# Fitting a helical minibinder to the strands of NapD

A surface built from β-strands poses a mixed chemical problem. Greasy side chains sit next to polar ones, and any polar group that a binder shields from water needs a new partner. Here that surface belongs to NapD, a chaperone from Pseudomonadota, and the binder is a helical protein of 79 residues.

Target sequence: MNISSVLVNARPEAITRVKASLCALGGVEVHVATESGQMIVTIEADSTQAVTKLFAQINEQPGVLSASMVYHQFEPDPDEEA

Starting binder: SPMDQAADRLIGKYDQAIANTKKRFAPDDKNARQFIALLNKFKGLLISTRADPKASRYEKGRMLKIATAIRLLSIKLLQ

Here is the predicted structure of the unmutated complex.
């Protein structure tokens, strides 16, 4: 299980549409959107490659001005240690 | 349990992040208020999931990963 956080900046007037399009991607959840258009988003996917693909799709959504992924240092996945 | 211990440590990190944000920003800073609300929301979810005897190992692990990702992004945005 790979989970990453993304700061999305959207046009303030497009927040509702951006939330809908991000949630439609599957594995992408929007947790907060500020009045200025800052959105805290998580990506959950089965591989690093799938996370990267979803991140690219976030950047492509209409109304998204920028997206910045935070590289997480979460504790090792138990399956990865096996 | 190791997962419950990890949840307790993360709850403590949430408390620290909330306190640090309150020290660094004016009480009426709109962004700081929204991030504090977000941190409180996920702190509450961590507590309720940790306390739920019916929560599966998968659900507890997922909550830890999500709450970790949320905290790390919030710290980055507030620096």
């Amino acid at each position: 299980m790979n989970i990453s956080s993304v700061l999305v900046n959207a046009r303030p007037e497009a927040i509702t549409r951006v939330k809908a399009s991000l949630c439609a991607l599957g594995g992408v959840e929007v947790h907060v959107a500020t009045e200025s258009g800052q959105m805290i988003v998580t990506i959950e996917a089965d591989s690093t490659q799938a996370v990267t693909k979803l991140f690219a799709q976030i950047n492509e959504q209409p109304g998204v001005l920028s997206a910045s992924m935070v590289y997480h240092q979460f504790e090792p996945d138990p399956d990865e240690e096996a | 349990s190791p997962m419950d211990q990890a949840a307790d440590r993360l709850i403590g990190k949430y408390d620290q992040a909330i306190a640090n944000t309150k020290k660094r920003f004016a009480p009426d800073d709109k962004n700081a208020r929204q991030f504090i609300a977000l941190l409180n929301k996920f702190k509450g979810l961590l507590i309720s999931t940790r306390a739920d005897p019916k929560a599966s190992r998968y659900e507890k692990g997922r909550m830890l990963k999500i709450a970790t990702a949320i905290r790390l992004l919030s710290i980055k945005l507030l620096q």

All structures and binding effects described here are computed, not measured. Each trial makes one or two replacements in the best design so far and is ranked against it. Replacements carry forward only when the variant ranks higher.

## Trial 1: I70H

Ile70, in the binder's third helix, rests against the target's His31. With I70H, predicted binding goes down. The variant has no reliable docked structure, so one can only infer that this spot prefers a hydrocarbon to a polar ring.

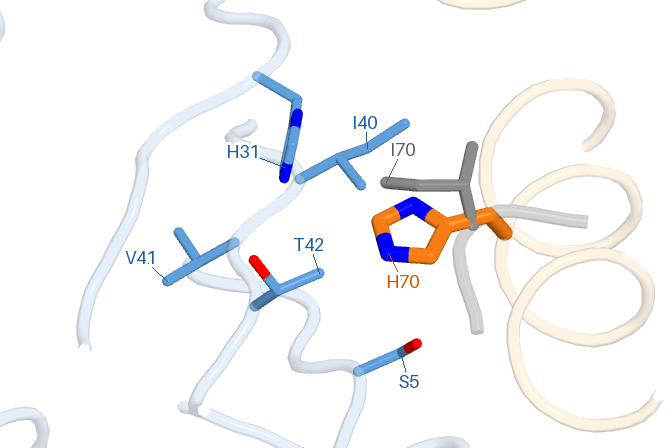
I70H, with the old side chain in gray, the new one in orange, and target residues including Ser5, His31 and Ile40 in blue. Only one of the repeated predictions is pictured each time, with dashes for its possible hydrogen bonds; the discussion ignores those that don't recur across predictions.

## Trial 2: G12Q

Gly12 lies in the binder's first helix and makes no lasting contact with NapD. G12Q has no appreciable effect on predicted binding. Glutamine generally suits a helix better than glycine, but it finds no partner on the target either.

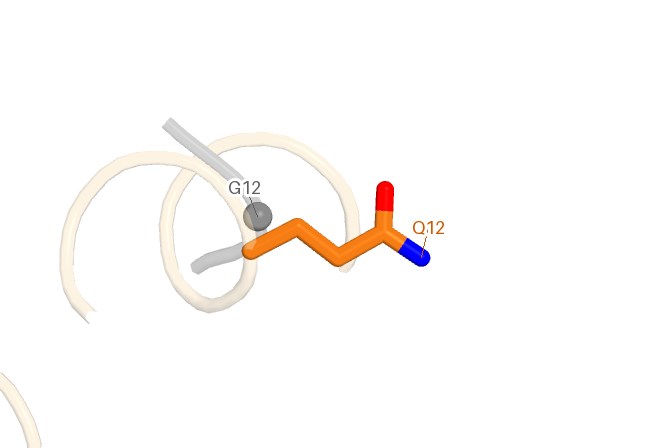
G12Q, with no target residue near enough to draw.

## Trial 3: G61V

Gly61, in binder helix 3, also lacks a steady partner. The G61V variant is predicted to engage the target more strongly than the best design so far, and takes its place.

Valine reaches the target's Met1, as binder Arg62 now does, and binder Asn31 meets target Thr34. Added nonpolar contact is a plausible cause, and losing a flexible glycine may also steady the helix.

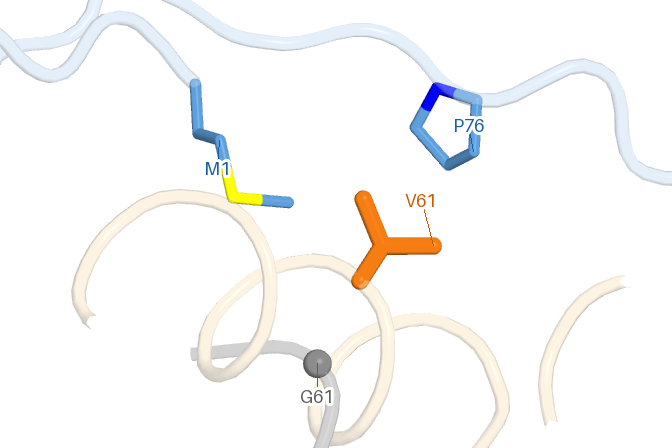
G61V beside target Met1 and Pro76.

## Trial 4: K30G and R57K

Lys30 in binder helix 2 forms a salt bridge with target Glu35, while Arg57 in helix 3 has no regular contact. The predicted call for K30G with R57K: binding is about the same.

Neither new residue holds on to NapD. Binder Leu38 gains target Ile40, while binder Val61 and Leu64 lose target Met1 and Phe74. The salt bridge seems dispensable, perhaps because water competes for both charges.

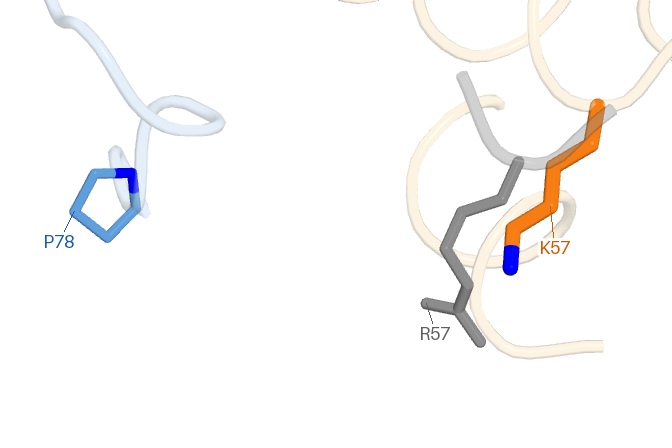
R57K near target Pro78.

## Trial 5: R62D

Arg62 in binder helix 3 lies against target Met1 and pairs its positive charge with Glu44. With R62D, predicted binding falls sharply. No dependable pose emerges, but the likely problem is that aspartate presents a negative charge to a target residue that is already negative.

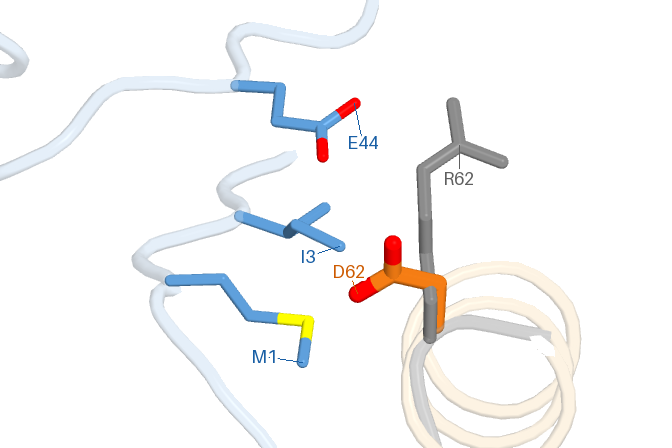
R62D laid onto the earlier design's pose, with target Met1, Ile3 and Glu44.

## Trial 6: K65W

Lys65 in binder helix 3 hydrogen bonds to the backbone of target Met1 and touches Met1, Ile3 and Phe74. K65W weakens predicted binding. How the variant docks is uncertain, though a broad, rigid ring may be unable to follow lysine's slender path to that backbone.

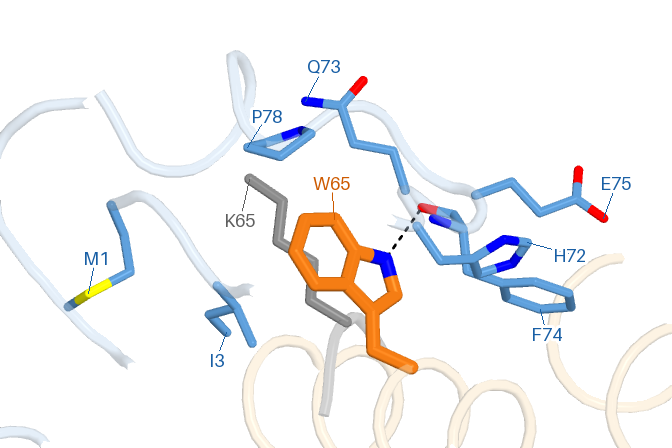
K65W among target residues including Met1, Ile3 and Phe74.

## Trial 7: F35P and R57K

Phe35 in binder helix 2 covers target Val32, Thr34 and Ile40, whereas binder Arg57 has no steady partner. The variant with F35P and R57K is expected to engage NapD about as strongly as the best design so far.

Neither new residue makes lasting contact, and the binder shifts. It loses contacts with target Glu35, Thr34 and Met1, but its Leu38 and Ile70 reach target Ile40 and Thr42. These gains may offset the losses, even though proline usually disturbs a helix.

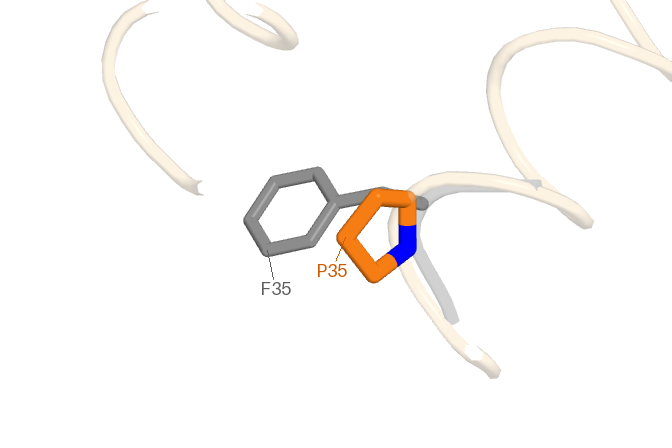
F35P, with the old binder laid onto the new pose and no target residue close enough to draw.

## Trial 8: R62H and L77V

In binder helix 3, Arg62 contacts target Met1 and Glu44, and Leu77 meets target Leu7 and Ile40. The prediction for R62H with L77V: little change in binding.

In a shifted pose, His62 hydrogen bonds to the backbone of target Ile3, and Val77 touches target Gln38. Binder Lys41 pairs with target Glu29, while the bridges to Glu44 and Glu35 disappear. One set of polar contacts appears to substitute for another.

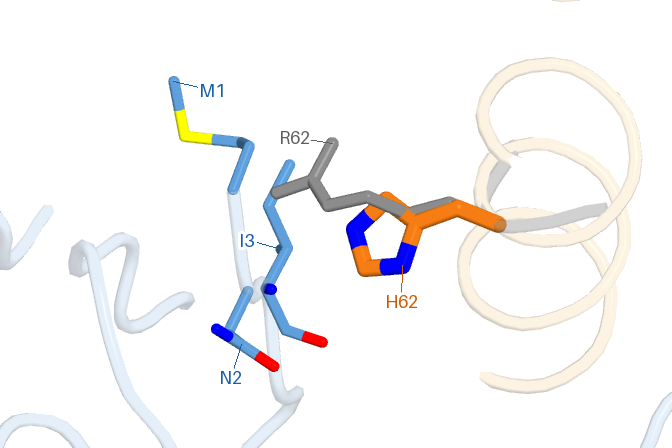
R62H near target Met1, Asn2 and Ile3, with the old binder laid onto the new pose.

## Trial 9: Q34D and V61A

Gln34 in binder helix 2 hydrogen bonds to the backbone of target Ala33, and binder Val61 touches target Met1. With Q34D and V61A together, predicted binding goes down.

Asp34 lies against target Thr34 without the old hydrogen bond, and Ala61 falls short of Met1. The pose also moves, rearranging helix 2's contacts. Either replacement could be responsible, since one removes a hydrogen bond donor and the other trims nonpolar surface.

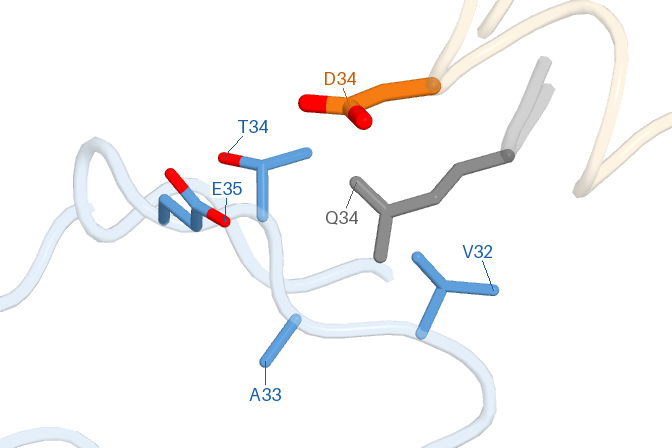
Q34D beside target Val32, Ala33, Thr34 and Glu35.

## Trial 10: L73T

Leu73 in binder helix 3 sits across the target's strands, touching Ser5, Val6, Leu7, Ile40 and Val70. L73T greatly improves predicted binding and is carried forward.

Threonine hydrogen bonds to Ser5 while keeping contact with Leu7, Ile40 and Val70. As the pose adjusts, binder Lys65 gains target Gln73 and binder Leu64 leaves target Phe74. Threonine probably suits this mixed patch because it offers a hydroxyl to the serine and a methyl to the greasy neighbors, all in little space.

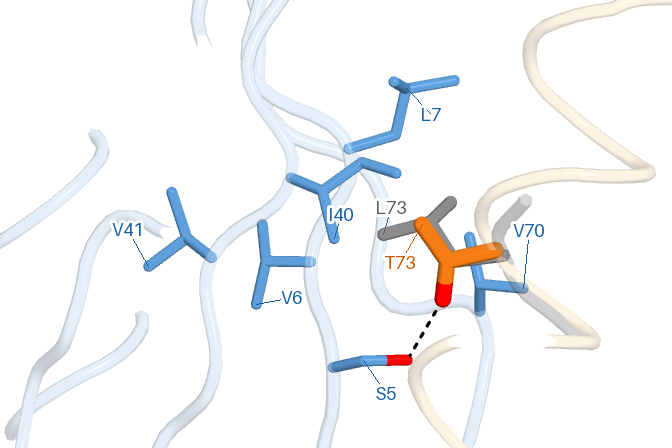
L73T among target residues including Ser5, Leu7, Ile40 and Val70.

## Trial 11: F42L and K65R

Phe42 in binder helix 2 leans on target His31, and binder Lys65 contacts target Met1, Ile3 and Gln73. The variant with F42L and K65R is predicted to engage NapD less strongly than the best design so far.

Arg65 preserves lysine's contacts, and a backbone hydrogen bond appears between binder Ala69 and target Ser5, but Leu42 loses His31. The missing aromatic contact is the likelier cause, although the two replacements are not tested separately.

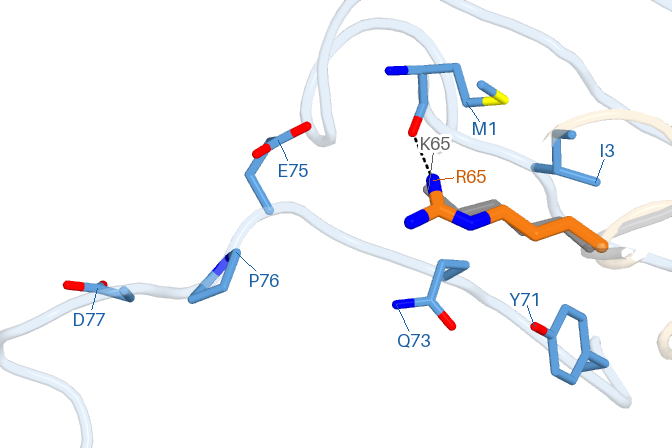
K65R with target residues including Met1, Ile3 and Gln73.

## Trial 12: I70S

Binder Ile70 still rests against target His31. The predicted call for I70S: much weaker binding.

Serine only grazes target Ser5, His31, Ile40 and Thr42, and helix 2's contacts reshuffle. Since histidine also fares poorly here, the position seems to need a substantial nonpolar side chain.

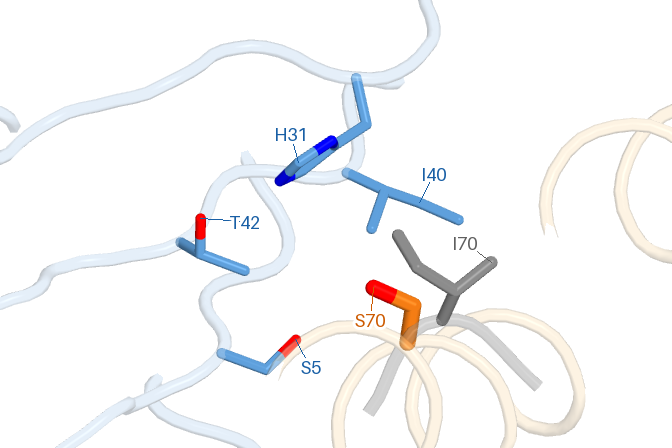
I70S with target Ser5, His31, Ile40 and Thr42.

## Trial 13: N31V and F35I

In binder helix 2, Asn31 touches target Thr34, and Phe35 spans target Val32, Thr34 and Ile40. With N31V and F35I, predicted binding goes up, and both are kept.

Val31 retains Thr34, Ile35 merely brushes Ile40, and binder Gln34 loses target Val32. These contacts do not explain the gain, and neither replacement can be credited alone.

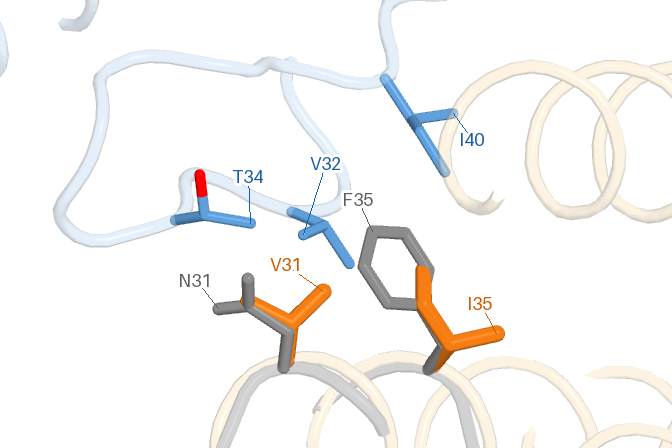
F35I and N31V beside target Val32, Thr34 and Ile40.

## Trial 14: L38Y

Leu38 in binder helix 2 fits against target His31 and Val32. L38Y weakens predicted binding.

Tyrosine keeps both contacts and adds a hydrogen bond to the His31 backbone, while binder Lys30 loses target Glu35. That bridge looks dispensable in trial 4, so the cost may lie in accommodating a larger, more polar side chain.

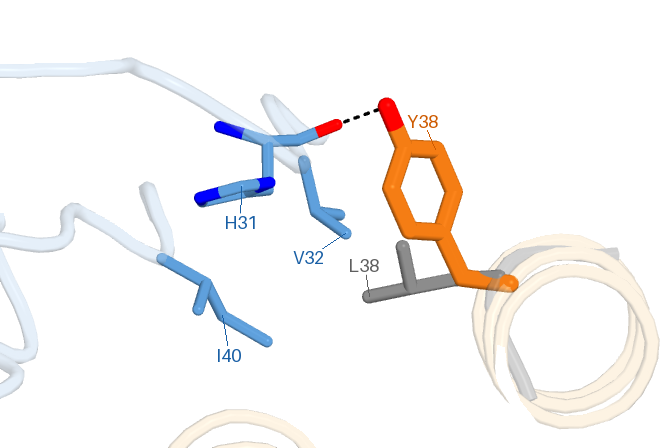
L38Y with target His31, Val32 and Ile40.

## Trial 15: L72F and T73W

In binder helix 3, Leu72 skims target Val70 and Tyr71, while Thr73 bonds to target Ser5 amid Leu7, Ile40 and Val70. The variant with L72F and T73W is expected to engage NapD less strongly than the best design so far.

Phe72 meets Val70, and Trp73 keeps threonine's partners, hydrogen bond included, while adding target Ser68. However, binder Thr68 and Ala69 leave target Tyr71, and binder Lys76 leaves Leu7. The combined bulk may keep the helix from seating as before.

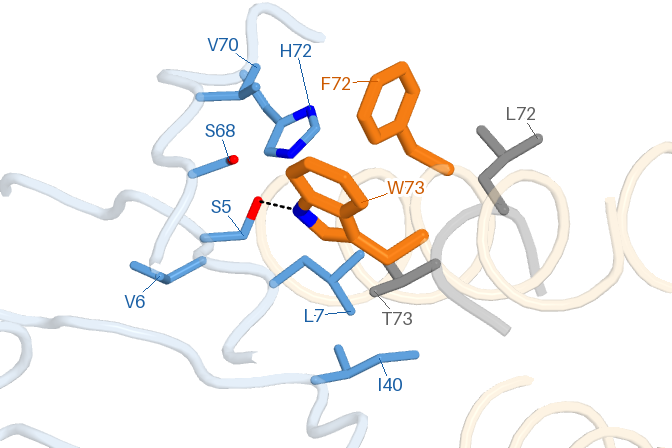
T73W and L72F among target residues including Ser5, Leu7, Ser68 and Val70.

## Trial 16: R62K

Binder Arg62 touches target Met1 and forms a salt bridge with Glu44. The prediction for R62K: essentially unchanged binding. Lysine reproduces both interactions, which suggests that either long, positive side chain serves.

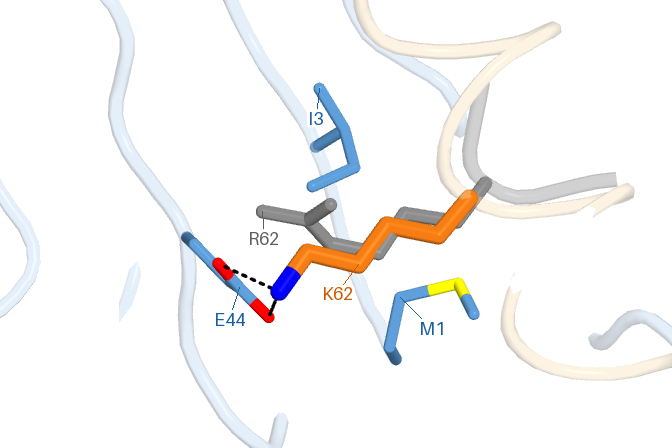
R62K with target Met1, Ile3 and Glu44.

## Trial 17: Y58K

Tyr58 in binder helix 3 rests on target Met1. With Y58K, predicted binding stays about level. Lysine contacts target Asp77 instead, apparently an even trade.

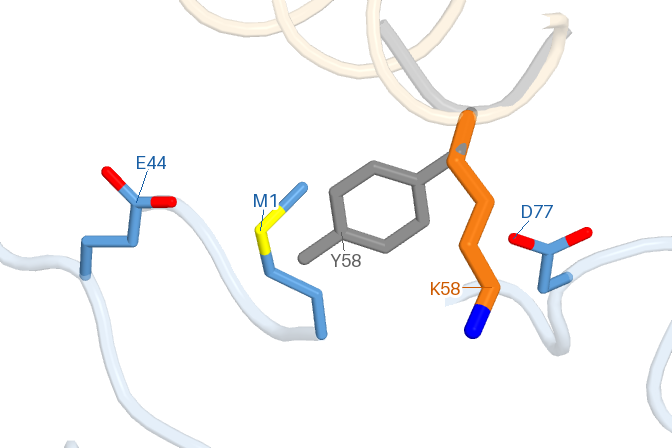
Y58K with target Met1, Glu44 and Asp77.

## Trial 18: R9Q and I66L

Arg9 in binder helix 1 has no lasting target contact, and Ile66 in helix 3 touches target Ile3. R9Q with I66L has little effect on predicted binding. Gln9 remains unengaged, while Leu66 keeps Ile3 and adds target Thr42, probably doing much the same job as its isomer.

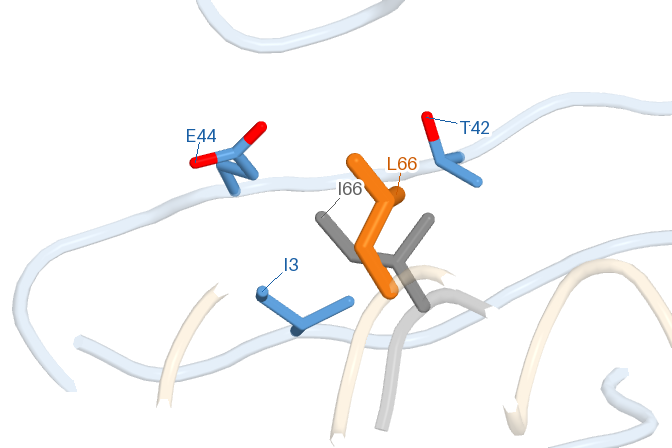
I66L with target Ile3, Thr42 and Glu44.

## Trial 19: S74A

Ser74 in binder helix 3 makes only glancing contact with target Ile40. The S74A variant is predicted to engage NapD about as strongly as the best design so far. Alanine's contact is just as light, and binder Leu38 slips off target His31. The hydroxyl seems to contribute little.

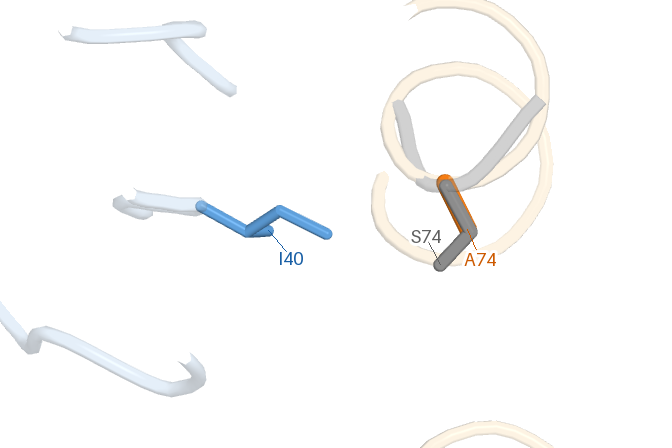
S74A near target Ile40.

## The best design overall

The top variant carries G61V, L73T, N31V and F35I. It ranks far above the start, and its interface is predicted with confidence.

Final binder: SPMDQAADRLIGKYDQAIANTKKRFAPDDKVARQIIALLNKFKGLLISTRADPKASRYEKVRMLKIATAIRLTSIKLLQ

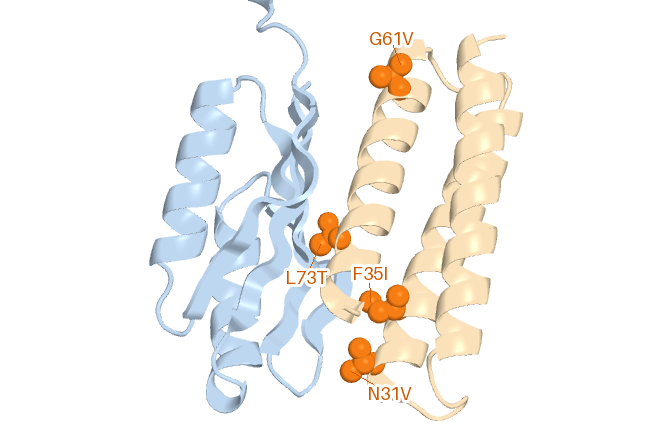
The final complex, with the target in pale blue, the binder in pale orange, and side chains that differ from the start as orange spheres.

## What NapD wants from a binder

The predictions favor an interface carried mainly by helix 3. The largest gain comes from threonine at binder position 73, compact and able to bond with target Ser5 among Leu7, Ile40 and Val70. Binder Ala69, Lys76 and Leu77 extend that contact across the strands, and nonpolar Ile70 covers target His31.

Near the target's N-terminus, the predictions favor valine over glycine at binder position 61, although its contact with Met1 does not persist in the final model. They also favor lysine at 65, and arginine or lysine at 62 opposite target Glu44. Histidine at 62 is tolerated alongside L77V in a shifted pose.

On helix 2, the favored set is Leu38 and Phe42 against target His31, Gln34 bonded to the backbone of target Ala33, and Val31 together with Ile35. The replacements tried at binder positions 9, 12, 30, 57, 58, 66 and 74 make little predicted difference.

The clearest things to avoid are a negative charge at 62 and a polar residue at 70. Large aromatics at 38, at 65, or at 72 and 73 together also lower predicted binding, even where they supply a hydrogen bond. On this surface, such a bond appears to help only when the side chain carrying it also fits.